Changing a minibinder at the sheet edges of a putative ribonuclease Z

We start with a 64-residue minibinder whose first two strands pair, backbone to backbone, with strands of its target, a putative ribonuclease Z from Clostridium (possibly one domain of it). All structures and effects here are computed, with a prediction rather than an assay deciding each outcome.

Target sequence: MVLGEERRGIYLSVITDTRPIESIKKFIKDSDLFICEGTYGKDEDIEKAIKNKHMTFREAANLAKEAKVKKMLLTHFTPAMLEPAEYLENAKEVFENTIIGEDRMIFNLNFEEDKNFQQK

Starting binder: LSLSLKELANGIPIRVTLLPDDKILILVIKNGKIIKQILIDQNKGILYRREIDDKGNVKETVEQ

Here is the predicted structure of the unmutated complex.
């Protein structure tokens, strides 16, 4: 047993207004909740994402998967995206434990495995 | 914004609330009482941290 038993606080990360650069993976590694921008839902918007230094849903999900986070919450959508959930599968296809963020959502996190996503 | 928070502590519940205007409110709750609040602006970073003692006294640190 080696590098030991991580102890443990709850680890939260928030990433917005950036391209998915390599250093981010180390920064967010093993987050219990990874809150990430999903400015663009469609893969076809990749050129906009690159130009405006944002991310698509799929790009955020690749970060989450590679960094081995436990749950990803997408936020910070372009105002033009009326129904972010319409594109959720673009993220879930890569990282299944992805949730679309909405104002007033509440997440209760506990070390003992809190699976309590509180619904309104 | 790239922000990383290690909040605690074995078995202490943390509540994360999404608020309007790109705000995120983090509460640390011990024995049914809020002992810490962190307000984050997704564009600016942490706006303040508040620590609340057993008597309800608040110590606030403004981070930006």
């Amino acid at each position: 047993m080696v590098l030991g038993e991580e102890r443990r606080g709850i680890y939260l990360s928030v990433i917005t207004d950036t391209r998915p650069i390599e250093s981010i993976k180390k920064f967010i590694k093993d987050s219990d909740l990874f809150i990430c921008e999903g400015t663009y839902g469609k893969d076809e918007d990749i050129e906009k994402a690159i130009k405006n230094k944002h991310m698509t849903f799929r790009e955020a999900a690749n970060l989450a998967k590679e960094a081995k986070v436990k749950k990803m919450l997408l936020t910070h959508f372009t105002p033009a995206m009326l129904e972010p959930a319409e594109y959720l599968e673009n993220a879930k296809e890569v990282f299944e434990n992805t949730i679309i963020g909405e104002d007033r959502m509440i997440f209760n996190l506990n070390f003992e495995e809190d699976k309590n996503f509180q619904q309104k | 914004l790239s922000l990383s928070l290690k909040e605690l502590a074995n078995g202490i519940p943390i509540r994360v609330t999404l608020l309007p205007d790109d705000k995120i409110l983090i509460l640390v709750i011990k024995n049914g009482k809020i002992i810490k609040q962190i307000l984050i602006d997704q564009n600016k970073g942490i706006l303040y941290r508040r620590e609340i003692d057993d008597k309800g006294n608040v110590k606030e640190t403004v981070e930006q």

The binder's first strand runs along target Leu12 to Thr16, and its second along target Arg104 to Leu109. Binder Ile24 and Ile26, on the third strand, rest against hydrophobic target side chains, while a binder loop carrying Gln42 reaches target Thr75 and His76. Each mutant is made from the best design so far, and every change is in the binder.

The first mutant is E7S. Binder Glu7, on the first strand, only grazes target Gly9 and Ile10. We'd expect this variant to bind more strongly than the starting design. Ser7 pairs its backbone with target Ile10 and adds a side-chain hydrogen bond to that residue's backbone, which may help settle the strand's end. E7S is carried forward.

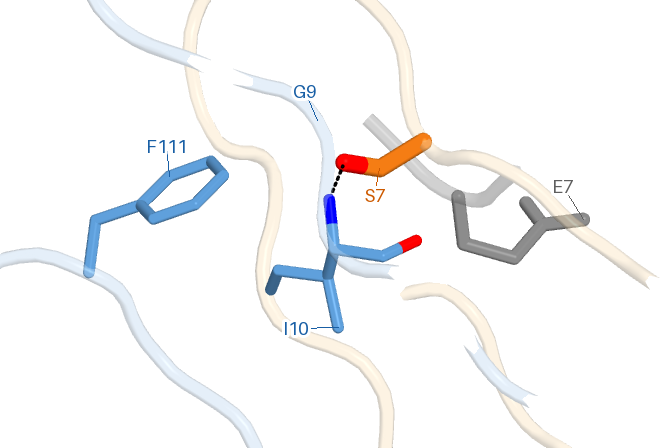
E7S beside target Gly9, Ile10 and Phe111, with the old side chain gray, the new one orange and target residues blue. Each close-up shows one of several predicted models, with close polar atoms joined by dashes; only those that persist from model to model count as bonds in the text.

K6R changes a lysine that lies against target Tyr11. It is predicted to be binding-neutral. Arginine makes the same contact, so either long, positively charged side chain seems able to cover the ring. Lysine stays.

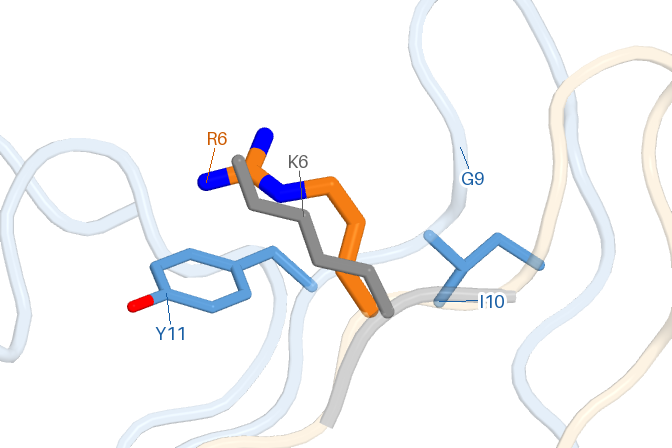
K6R with target Gly9, Ile10 and Tyr11.

Next come G11Y, P13I, I14V and Q37R together. Binder Gly11 brushes target Arg8, Asn110 and Phe111, Pro13 rests on target Asn110, Ile14 packs against target Ile10 and Leu109, and Gln37 has no lasting contact. If these are introduced, predicted binding weakens sharply. Val14 keeps its backbone bond to target Leu109 but loses the packing there, Ile13 makes only glancing contacts, and Tyr11 and Arg37 make no stable ones. Lost hydrophobic contact may contribute, but we cannot separate the four changes.

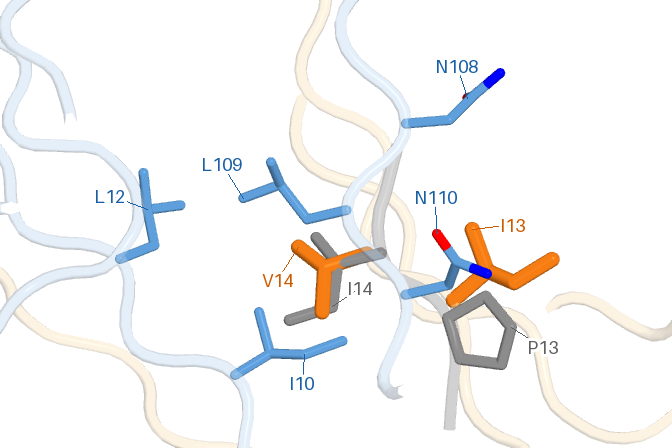
I14V and P13I with target Ile10, Leu12, Asn108, Leu109 and Asn110.

L19Y replaces a second-strand leucine that hardly meets target Asp103. The computed result is much weaker binding. Tyrosine is just as marginal at the interface. Elsewhere some contacts come and others go, with no clear explanation for so large a loss.

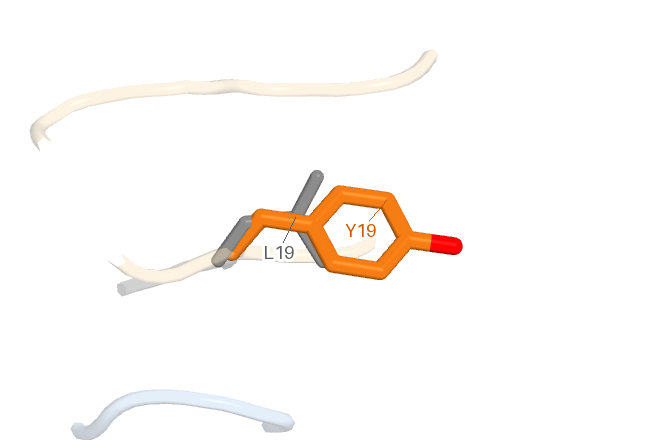
L19Y, with no target residue near enough to be drawn.

L3Y and V16Y alter both pairing strands. Binder Leu3 bonds to and packs against target Val14, while Val16 pairs with target Phe107 and rests on target Leu12. We'd expect binding far weaker than that of the best design so far. The mutant cannot be placed on the target with confidence, so its contacts are unknown. Tyrosine may be too bulky or polar for one or both of these hydrophobic sites.

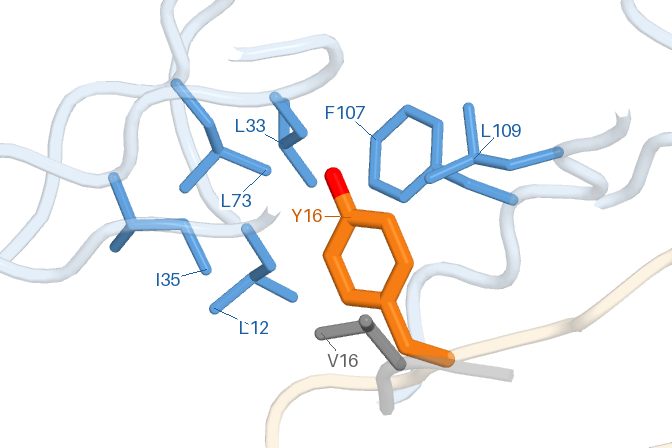
V16Y with target Leu12, Leu33, Ile35, Leu73, Phe107 and Leu109.

Now take L1I, L3V, S4V and L18N. Binder Leu1 pairs with target Thr16, Leu3 sits on target Val14, and Ser4 lies against target Tyr11 and Phe27. Binder Leu18 nestles among target Leu73, Gly101, Glu102 and Met105. The set is a large predicted loss for binding. Backbone pairing survives, but Val3 no longer packs on target Val14, and Val4 loses target Tyr11. Asn18 trades leucine's packing for a hydrogen bond to the backbone of target Glu102. Reduced packing is a plausible cause, though no single change can be blamed.

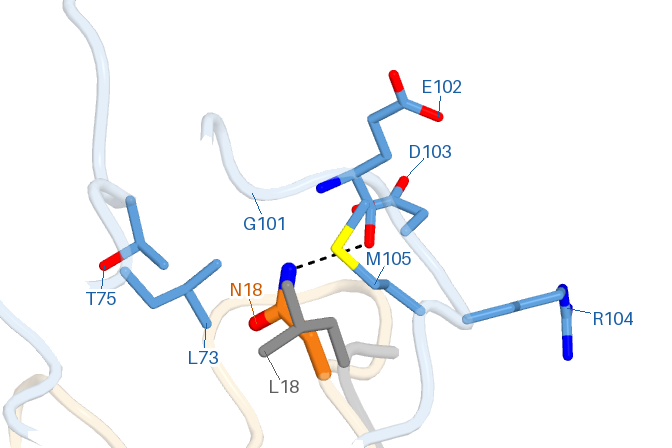
L18N with target Leu73, Thr75 and Gly101 through Met105.

Q42N shortens a loop glutamine that hydrogen-bonds to target Thr75 and leans on target His76. With this change, binding is predicted to weaken. Asn42 still touches target His76 and gains packing and a backbone hydrogen bond at target Thr16, but the bond to Thr75 disappears. The amide probably needs glutamine's extra methylene to reach it.

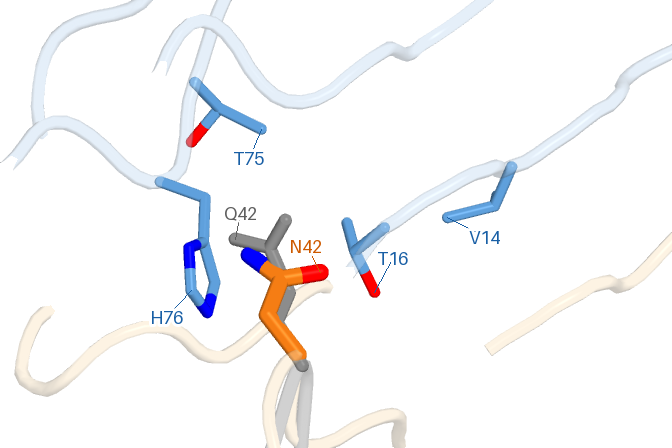
Q42N with target Val14, Thr16, Thr75 and His76.

L18Q returns to the leucine lodged by target Leu73 and Met105, this time alone. The calculation gives much weaker binding. Gln18 retains backbone bonds to target Arg104 and Met105, but of the original packing partners only target Glu102 remains. Both amides tried here lose the hydrophobic contacts, which suggests that this pocket needs a nonpolar occupant and that strand pairing cannot compensate.

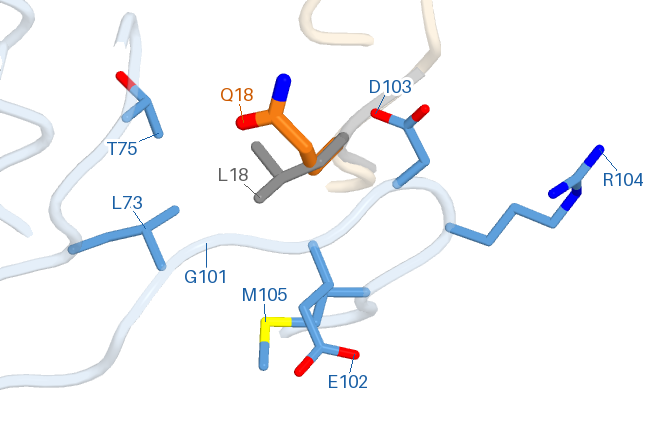
L18Q with target Leu73, Thr75 and Gly101 through Met105.

L3F and N10E change the leucine on target Val14 and a loop asparagine that skims target Arg7. For this variant we'd expect stronger binding than for the best design so far. Phe3 keeps the backbone bond and packing at target Val14, Glu10 remains peripheral, and binder Ser4 gains contact with target Ser13. A larger hydrophobic surface could help, as could a negative charge near the arginine. Both changes are carried forward.

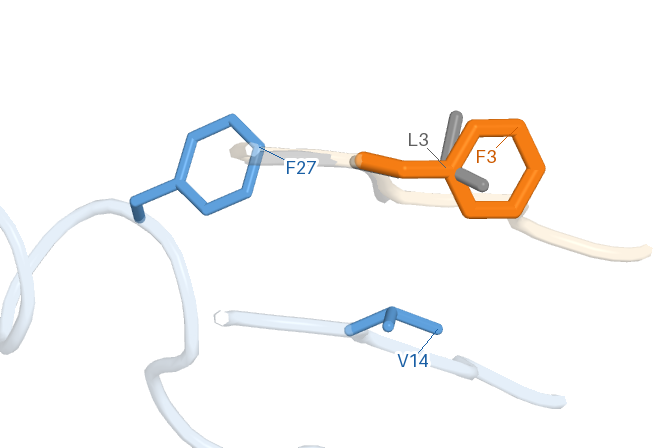
L3F with target Val14 and Phe27.

K6R is tried in this new background, where the lysine still rests on target Tyr11. It is binding-neutral in the prediction. Arginine now touches target Gly9 as well, apparently to little effect, and lysine is retained.

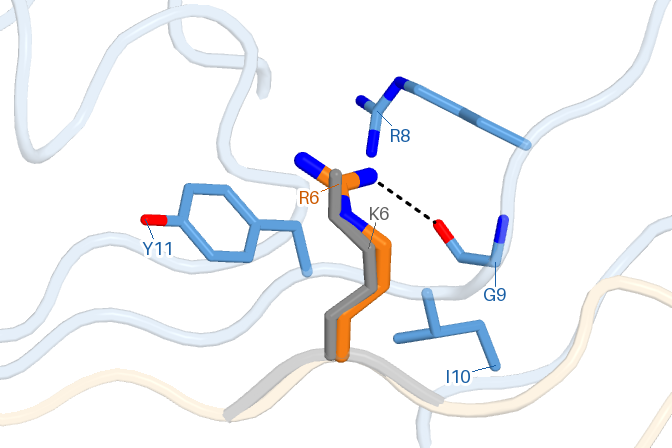
K6R with target Arg8, Gly9, Ile10 and Tyr11.

S7E restores the original glutamate, and P13I accompanies it. Binder Ser7 pairs with and packs against target Ile10, while Pro13 sits on target Asn110. If both are introduced, predicted binding improves. Glu7 keeps the backbone pairing, so serine is not required for it. Ile13 packs against target Asn108, and binder Glu10 gains contact with target Phe111. Isoleucine suits a strand better than proline and may be helping, although its effect is not isolated. Both are kept, which shows that P13I did not by itself guarantee the earlier loss.

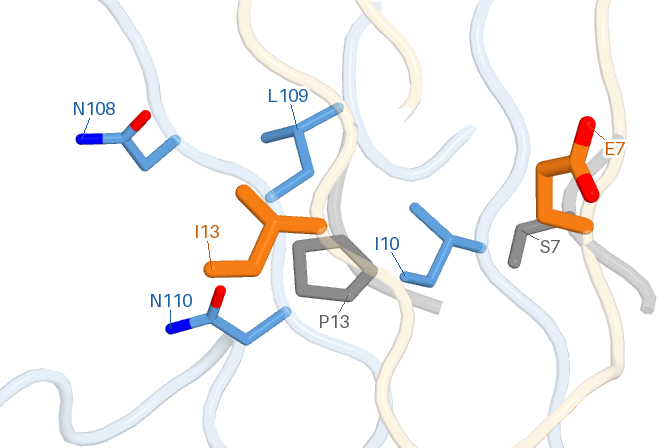
P13I and S7E with target Ile10, Asn108, Leu109 and Asn110.

L1A and I26Y change the leucine paired with target Thr16 and a third-strand isoleucine on target Leu12. The pair is computed to bind more weakly. Ala1 keeps its pairing and adds a backbone hydrogen bond to target Thr16. Tyr26 still touches target Leu12, but binder Val16 shifts from that residue to target Leu33, and binder Gln42 loses packing on target Thr16. The ring may crowd the interface, or alanine may provide too little bulk.

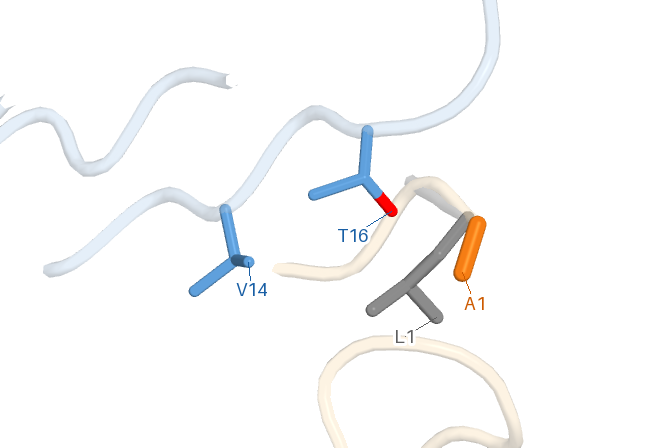
L1A with target Val14 and Thr16.

E7Y and I13T replace the glutamate paired with target Ile10 and the isoleucine on target Asn108. We'd expect binding on par with the best design so far. Tyr7 preserves the pairing, and Thr13 keeps the packing while adding a hydrogen bond to target Asn110. Both positions seem tolerant, unless the effects cancel. Neither change is kept.

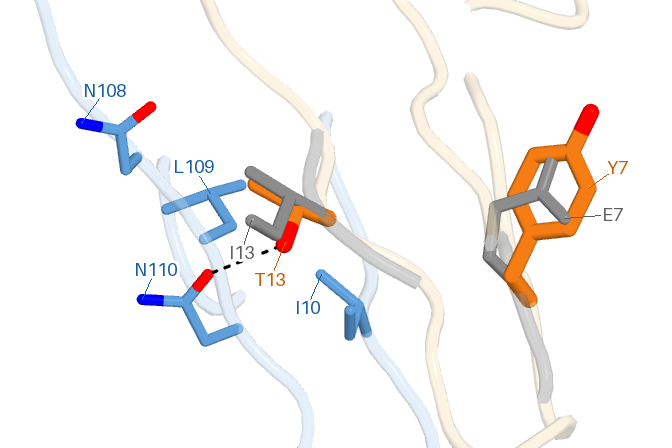
I13T and E7Y with target Ile10, Asn108, Leu109 and Asn110.

T17M changes a threonine lying against target Ile106. It is modelled as neutral for binding. Methionine meets the same residue and finds no new partner, so its length appears to add little. Threonine stays.

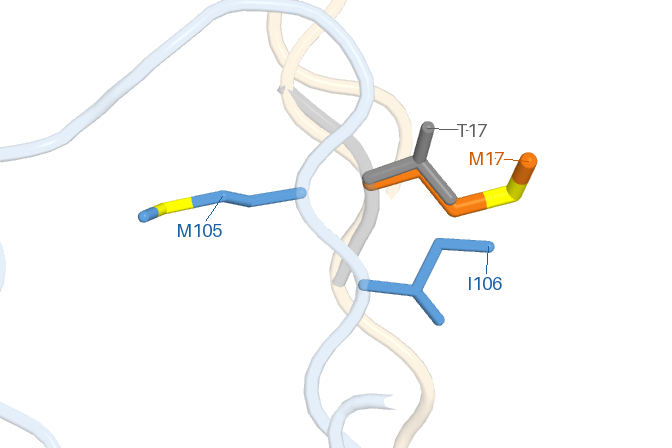
T17M with target Met105 and Ile106.

I13L swaps the isoleucine on target Asn108 for its isomer. With it, binding is expected to stay about the same. Leucine also touches target Leu109, but the precise branching seems unimportant here, and isoleucine stays.

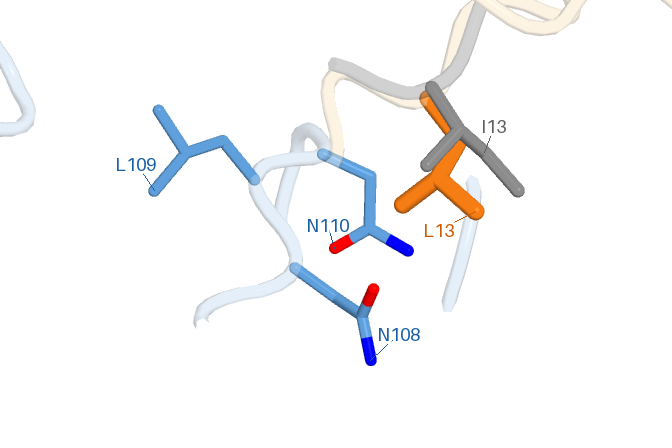
I13L with target Asn108, Leu109 and Asn110.

Consider K6R, L8P, G11N and L47I together. Binder Lys6 lies on target Tyr11, Leu8 grazes target Gly9 and Phe111, and Gly11 and Leu47 have no persistent target contacts. The computation gives tighter binding. Arg6 stays on target Tyr11, Pro8 touches only lightly, and Asn11 and Ile47 remain out of steady contact. The gains lie elsewhere: binder Leu5 packs on target Leu12, Ala9 replaces Glu10 against target Phe111, and Asp22 hydrogen-bonds to target His76. Since K6R alone was neutral in earlier backgrounds, the other changes may be acting indirectly, perhaps by reshaping the loop after the first strand. All four are kept.

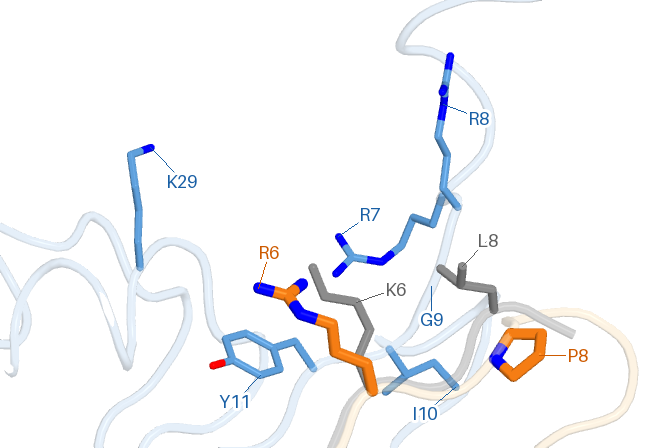
K6R and L8P with target Arg7 through Tyr11 and Lys29.

This mutant is the best design overall, with a confidently modelled interface and predicted binding far stronger than at the start. It carries L3F, K6R, L8P, N10E, G11N, P13I and L47I, with position 7 back to glutamate.

Final binder: LSFSLREPAENIIIRVTLLPDDKILILVIKNGKIIKQILIDQNKGIIYRREIDDKGNVKETVEQ

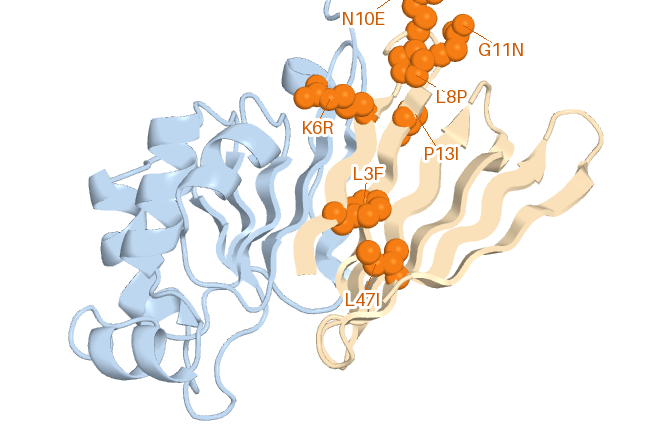
The final complex, with the target pale blue, the binder pale orange and side chains that differ from the start as orange spheres.

For this target, the predictions favor two paired strands backed by hydrophobic packing. Binder positions 1, 3, 5 and 7 pair with target Thr16, Val14, Leu12 and Ile10, while 14, 16 and 18 pair along target Arg104 to Leu109. The clearest side-chain preferences are leucine at 18, in the pocket by target Leu73 and Met105, and glutamine at 42, long enough to reach target Thr75. Evidence from combined changes also favors phenylalanine at 3, isoleucine at 14 and 26, and valine at 16. Positions 6, 7, 13 and 17 appear more forgiving, and extra contacts there need not improve predicted binding.

The predictions argue against amides at 18, a shorter amide at 42 and tyrosine at 19, even though that position scarcely meets the target. More tentatively, they discourage tyrosine at 3, 16 or 26 and trimming the hydrophobic side chains at 1, 3 or 14.